Minibinder mutations at a beta-sheet surface of RimM

The site on the ribosome maturation factor RimM from Weeksellaceae posed a mixed chemical problem. Its strands exposed aromatic and aliphatic side chains, while the neighbouring loops carried several acidic ones. A binder had to cover the nonpolar surface while leaving nearby charges and backbone groups with either water or a partner.

Target sequence, possibly one domain of the protein: MQLEDCYYLGTITKTHGLKGHLIVKLDTDVPEAYNNLESVFININEIPVPFFINECQLYNKDSLRVKFEDTSINSQDLIGTKLYLPLNTLPELKGKQFYYHEVINFSLVDENYQKIGEITEINDNSAQALFIIKLSKNNKFIYIPVINDWIIEVSRNDQYISMTLPEGILDL

Starting minibinder, 73 residues: SAIIIVEVNGEEVQAYQPKSEERAEELLAKLAKIFSELKESGAIEELEIDEDSIRAIYESNGKEVEQTIKIVR

Predicted complex (target, then binder):
Amino acid sequence: MQLEDCYYLGTITKTHGLKGHLIVKLDTDVPEAYNNLESVFININEIPVPFFINECQLYNKDSLRVKFEDTSINSQDLIGTKLYLPLNTLPELKGKQFYYHEVINFSLVDENYQKIGEITEINDNSAQALFIIKLSKNNKFIYIPVINDWIIEVSRNDQYISMTLPEGILDL
Amino acid sequence: SAIIIVEVNGEEVQAYQPKSEERAEELLAKLAKIFSELKESGAIEELEIDEDSIRAIYESNGKEVEQTIKIVR
Repeated sequence: MQLEDCYYLGTITKTHGLKGHLIVKLDTDVPEAYNNLESVFININEIPVPFFINECQLYNKDSLRVKFEDTSINSQDLIGTKLYLPLNTLPELKGKQFYYHEVINFSLVDENYQKIGEITEINDNSAQALFIIKLSKNNKFIYIPVINDWIIEVSRNDQYISMTLPEGILDL
Repeated sequence: SAIIIVEVNGEEVQAYQPKSEERAEELLAKLAKIFSELKESGAIEELEIDEDSIRAIYESNGKEVEQTIKIVR
């Protein structure tokens, strides 16, 4: 199990109260999805080890108040610790929001829902992310910018993204 | 009451004392579901799940890792 199999959730920043609670500063756009979290992974000697959570509640708009199951580890020693979760536990996004890994192998369809190709990869190496599309008609690969205004719909159930594309983009 | 022990390559790295055997069993079952999904995705190479234990073998940074999570009564 490697870093690519997990995502960074947040960092323990301080203790809270006298009963072993800790504050975790979250790095997420959907902090409410992590209310009542029951476990996290912590890297011990570069190995992800599960840590069980007894109490977990949203704290302020961007943090969790967490108490781990009883253990021999002093809670003060956990300050600065980074918490991770497996990618398969990412909260579902709604509307046009999506995780890049979620939409790999989705169909790209036009505004009439006719299939254009499949999303094989997302290139995020530059300021403008690009879908890498294998065209259905000729199996050639093209790059289409990930632009929210061009996206009509993201369907997780039917595994497609519907887009309105500029004229001629498919001819390149 | 029950103790959950986490081992990596045969070495204990963590131990928990849940409030009851039922809590320990609940925690292990929920973790077993997560590890099963990791096995399906290929992140874990070998997975054994028993009533009281999870044993996973996977590669991390080019090294084979054996991780065990078990209830000891």

Every structure and every effect on binding described here came from computation, and none was measured in an experiment. In the starting model, the binder's second strand ran past target residues V49 to F52 and E69 to T71, and its first helix lay across target E38, F41, P50 and F52. Each trial mutated the best variant so far, called the working design, and was ranked against it.

Trial 1 made Y58Q/S60N in the binder's fourth strand and ranked worse. Binder Y58 had rested against target M1, while binder S60 only grazed target M1, Q2, E46 and I47. The variant could not be placed reliably, so its contacts were unknown. Losing the aromatic cover for the methionine was a plausible cause, but neither mutation was tested alone.

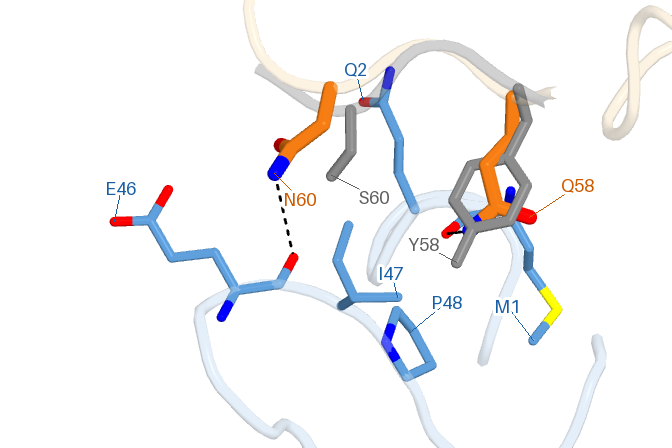
Y58Q/S60N near target M1, Q2, E46 and I47, with old side chains in gray, new ones in orange and target residues in blue. The close-ups each come from a single predicted structure, whose polar contacts are dashed; the text goes by what most predictions agree on, which may be fewer bonds.

Trial 2, Y16D in the second strand, ranked far worse. The tyrosine had lain against target F51, F52, E69 and T71 and hydrogen-bonded to the backbone of target P50. No trustworthy model of the new complex emerged. Aspartate probably suited this spot poorly because it brought a negative charge next to both phenylalanine rings and a glutamate.

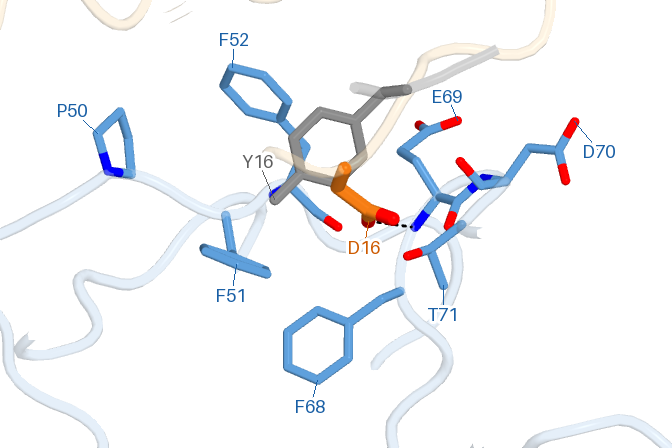
Y16D beside target P50, F51, F52, E69 and T71.

Trial 3 combined mutations in the second strand and first helix, Q14E/L31P, and also ranked far worse. Binder Q14 had touched target F51 and I73 and hydrogen-bonded to target T71, and binder L31 had covered target P50 and F52. The variant's placement was uncertain. Proline may have disrupted the helix, and glutamate may have been repelled by the acidic loop, but their effects could not be separated.

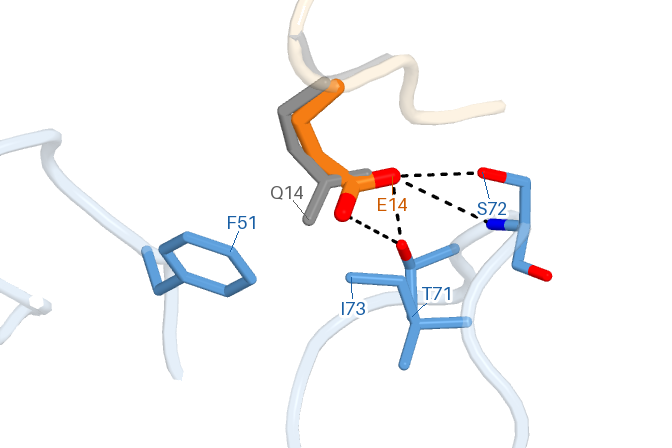
Q14E with target F51, T71, S72 and I73.

In trial 4, K30R in the first helix left the ranking about the same. Arginine lay against target E38 and formed a salt bridge with it, just as lysine had, so the two cations appeared interchangeable. Binder I69 lost its contact with target P50 at no evident cost. The starting sequence remained the working design.

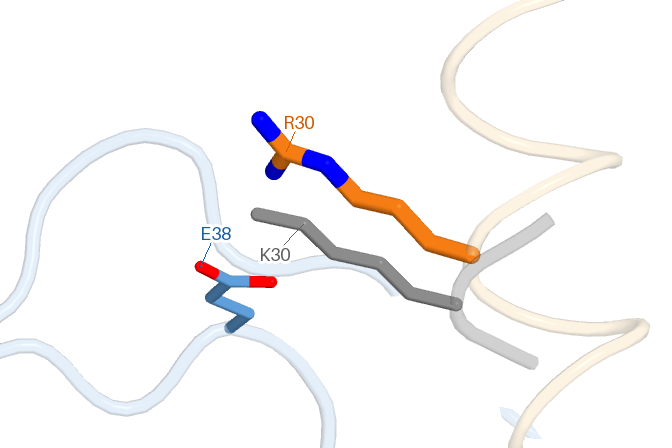
K30R next to target E38.

Trial 5 changed the next helix position with L31Q, which ranked better and was carried forward. Glutamine preserved the leucine's contacts with target P50 and F52 and added a hydrogen bond to target S39. The position apparently lay at the border of the nonpolar patch, where the methylene groups could pack while the amide reached polar surroundings.

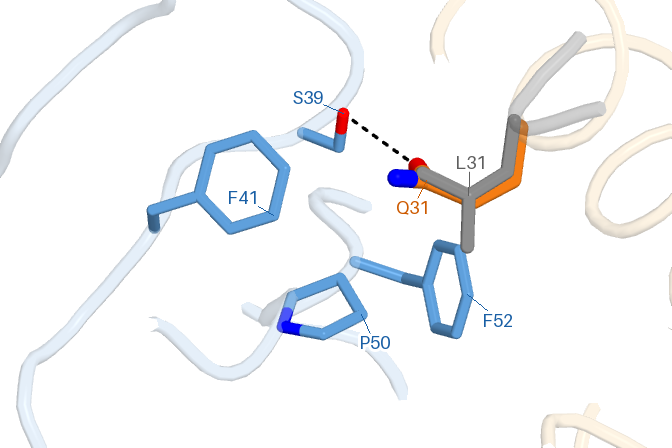
L31Q among target S39, F41, P50 and F52.

With K30H in trial 6, the ranking was better again, and the mutation joined the working design. Histidine stayed against target E38, gave up the salt bridge and hydrogen-bonded to target S39, while binder Q31 lost its own bond to that serine. A compact polar ring may have suited this spot more than a flexible cation did, since exposed salt bridges often contribute little.

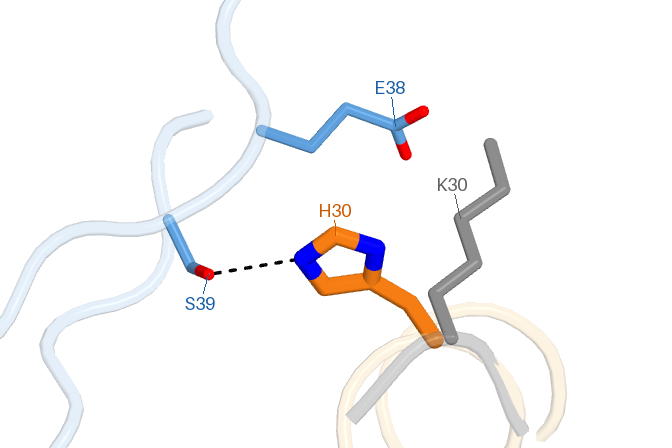
K30H beside target E38 and S39.

Trial 7, L27M in the first helix, ranked about level with the working design and was not kept. Methionine touched target F52 and E69 as leucine had, and the contact between binder I69 and target P50 dropped out. Two nonpolar side chains of similar size seemed to do the same job.

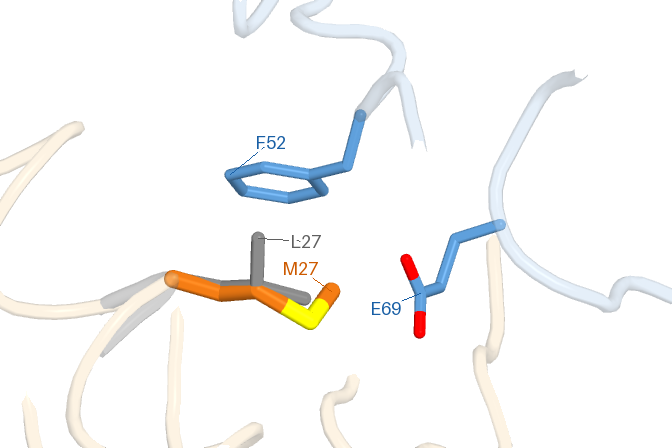
L27M with target F52 and E69.

Trial 8 introduced V6I in the first strand, ranked better and became the working design. Valine had scarcely reached target V49 and P50, whereas isoleucine settled against both. The extra carbon probably filled a small gap, burying more nonpolar surface while keeping the beta-branched shape that favors a strand.

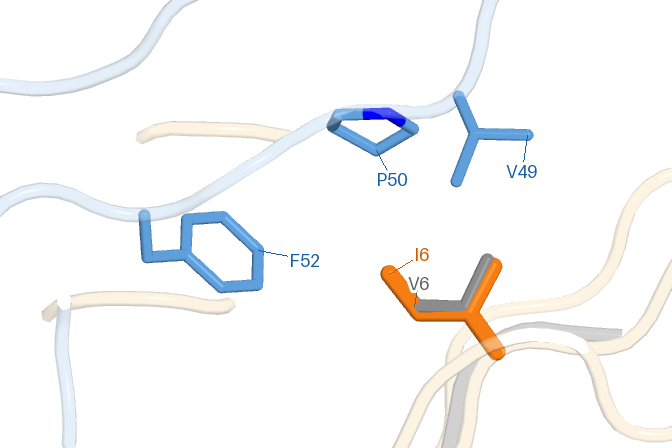
V6I facing target V49, P50 and F52.

The pair I6F/E37G in trial 9 ranked far worse. Binder F6 retained the contacts with target V49 and P50 and also reached target F52. In the first helix, the hydrogen bond from binder E37 to target N88 gave way to one from the glycine backbone. These contacts did not explain so large a drop. The ring may have crowded the interface, or glycine may have destabilized the helix.

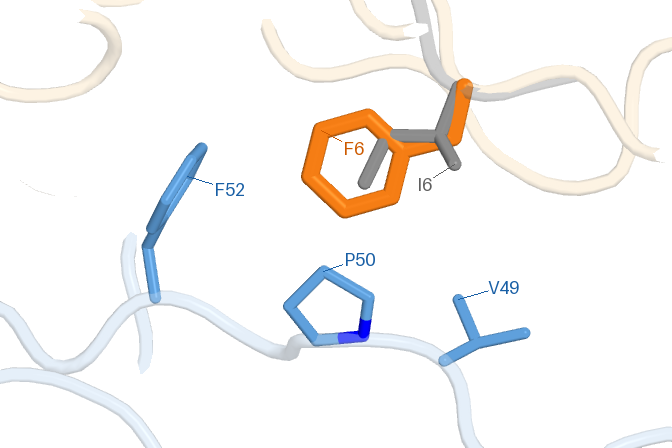
I6F facing target V49, P50 and F52.

Trial 10 made V65I in the fifth strand, with essentially no change in rank, and valine was retained. Both side chains leaned on target I47, and elsewhere binder Y16 lost its hydrogen bond to the backbone of target P50. Unlike the valine at binder position 6, this one already reached its partner, which may be why an added carbon brought no benefit.

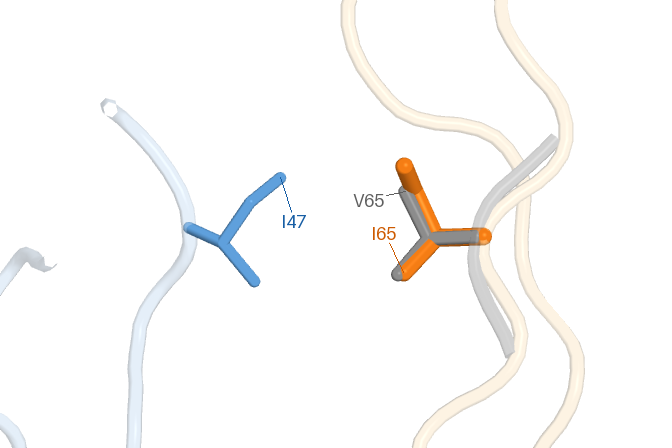
V65I next to target I47.

In trial 11, H30Y ranked worse. Tyrosine lay against target E38 and S39 but lacked the histidine's hydrogen bond to the serine. Binder Q31 regained its bond to target S39, while binder Y16 lost its bond to the backbone of target P50. The result suggested that a ring alone was not enough, and that histidine's smaller size or the placement of its nitrogens mattered.

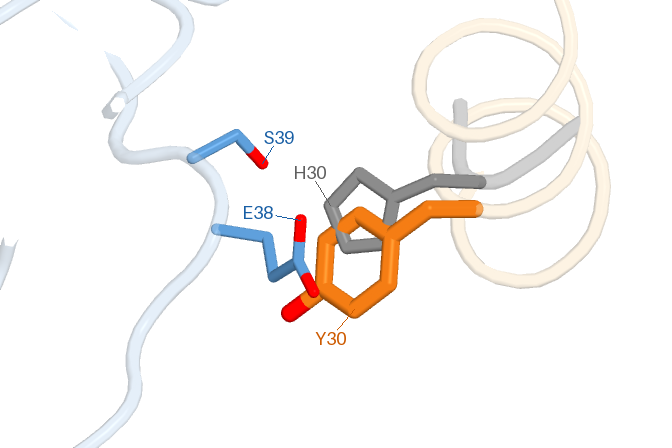
H30Y beside target E38 and S39.

Trial 12 altered the second strand and the following loop with Y16V/P18D and ranked better, so both mutations were carried forward. Binder Y16 had hydrogen-bonded to the backbone of target P50 and F52 and touched target F52, E69 and T71, but valine kept only the packing against F52. Binder P18 had brushed target E69, and its replacement sat close to the like charge of target D70. Binder I4 also lost contact with target F52, and binder R23 lost its bond to the backbone of target I53.

The gains appeared nearby. Binder Q14 now bonded to the backbone of target P50 and packed against target T71, and binder A15 formed a backbone-to-backbone hydrogen bond with target S72. A small, strand-favoring valine may have let the strand settle closer without the charge that aspartate had brought to position 16, though the trial did not isolate either mutation.

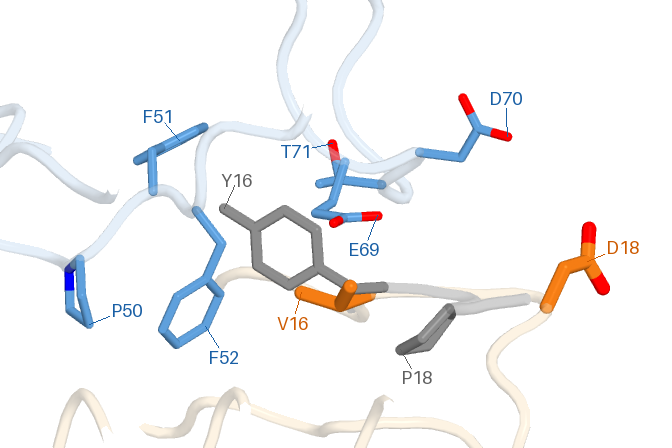
Y16V/P18D near target P50, F52, E69, D70 and T71.

Trial 13, I6L/Q31D, ranked far worse. Binder L6 still touched target V49 and P50, but binder D31 kept only target F52 of the glutamine's two partners, losing P50. The binder shifted, separating its V13 from target V49 and its Q14 from target T71 and I73. A short, charged side chain against the nonpolar patch was a likely cause, although leucine's different branching could have contributed.

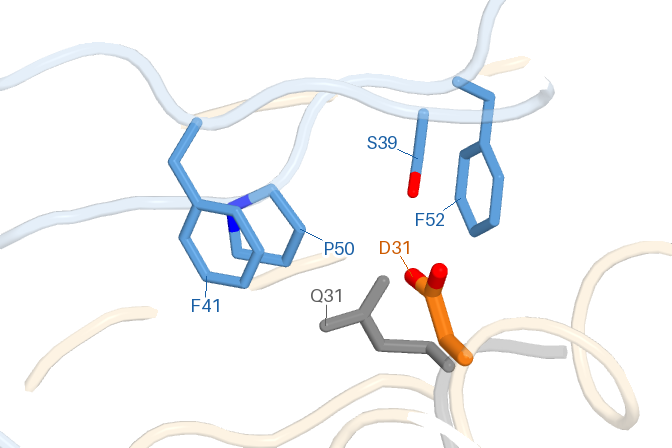
Q31D among target S39, F41, P50 and F52.

In trial 14, Q14M/D18P ranked better and became the working design. Methionine kept the glutamine's packing against target F51, T71 and I73 without its hydrogen bond to the backbone of target P50. Restoring proline removed the negative charge near target D70. Binder V16 gained contact with target T71, and binder R23 recovered its bond to the backbone of target I53 and packed against target E69, while binder K19 lost its packing and salt bridge with that glutamate. A better nonpolar match, relief of repulsion or both could have accounted for the gain.

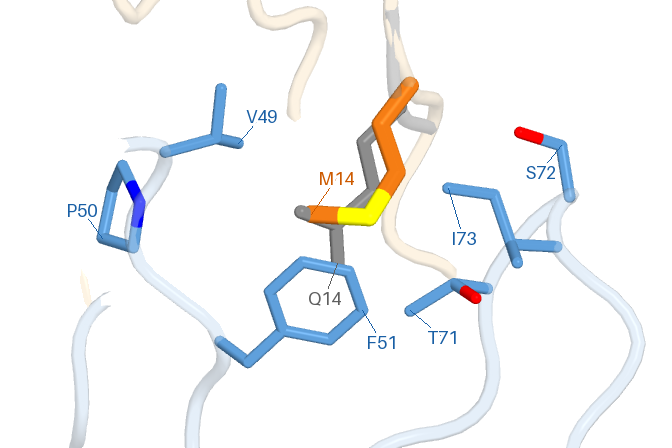
Q14M with target P50, F51, T71 and I73.

Trial 15 reversed a charge on the first helix with E37R and ranked about the same, so it was not adopted. By this stage the glutamate made only glancing contact with target N88, and arginine did likewise. The position was probably too peripheral for its charge to matter.

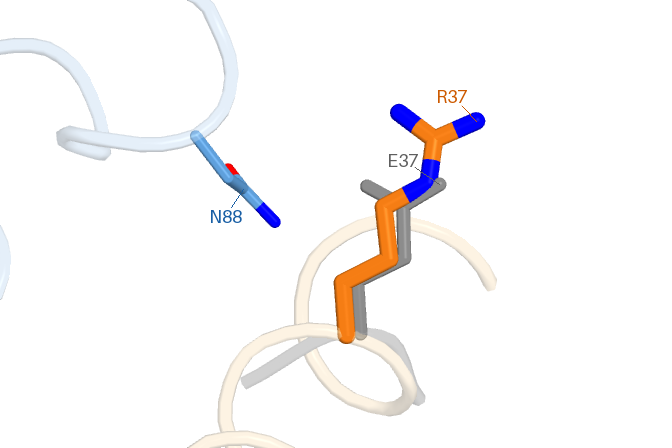
E37R near target N88.

Trial 16 placed two arginines in loops, P18R/A43R, and ranked far worse. Binder P18 had only skimmed target E69, but binder A43 had nestled against target M1 and D5 and shared a backbone hydrogen bond with that methionine. The variant had no dependable placement. Arginine may have been too large for the alanine's space, or losing proline may have loosened the other loop. Nearby acidic residues on the target were evidently not enough to make the pair favorable.

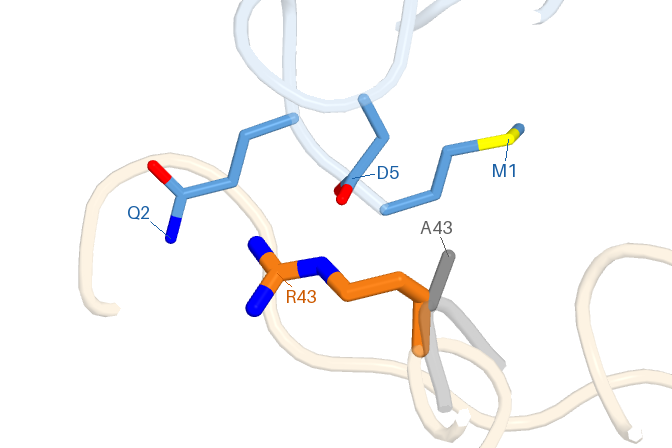
A43R laid onto the earlier design's pose, with target M1, Q2 and D5.

The best design overall was the one from trial 14. It carried V6I/Q14M/Y16V/K30H/L31Q and ranked far better than the start, with a confidently predicted interface.

Final sequence: SAIIIIEVNGEEVMAVQPKSEERAEELLAHQAKIFSELKESGAIEELEIDEDSIRAIYESNGKEVEQTIKIVR

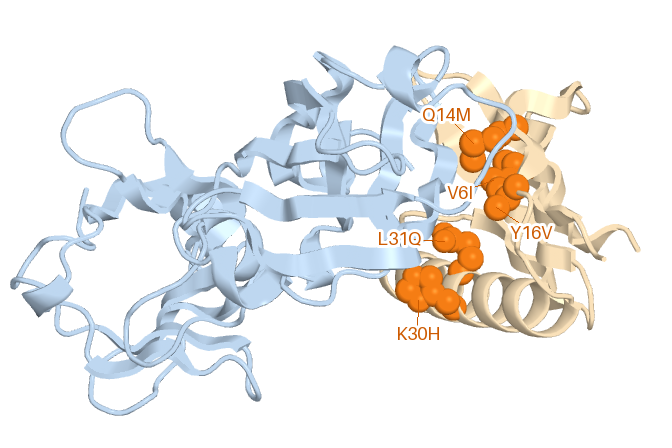
The whole final complex, with the target in pale blue, the binder in pale orange and side chains that differ from the start as orange spheres.

The predictions favored closely fitted nonpolar side chains over the target's strands: binder I6 on target V49 and P50, binder M14 on target F51 and the adjacent loop's I73, and binder V16 and L27 on target F52. At the polar border they favored side chains able to both pack and hydrogen-bond, with binder H30 at target S39 and binder Q31 over target P50 and F52. Support for binder I6, H30 and Q31 came from single mutations, whereas M14 and V16 arrived in pairs.

Around this center, the modelled interface relied on backbone hydrogen bonds from binder A15 and Q17 to target S72 and D70, and on a salt bridge from binder R23 to target E69. Binder I34 and F35 covered target F41, while binder L38, the small A43 and the aromatic Y58 surrounded target M1. Binder positions 27 and 65 tolerated conservative swaps, and position 37 tolerated a charge reversal.

The predictions disfavored aspartate at binder position 16 and tyrosine in place of histidine at 30. Paired mutations also suggested, less certainly, avoiding acidic side chains beside the nonpolar patch or the acidic loop, proline or glycine within the helix, bulky residues at binder positions 6 and 43, and loss of the ring at 58.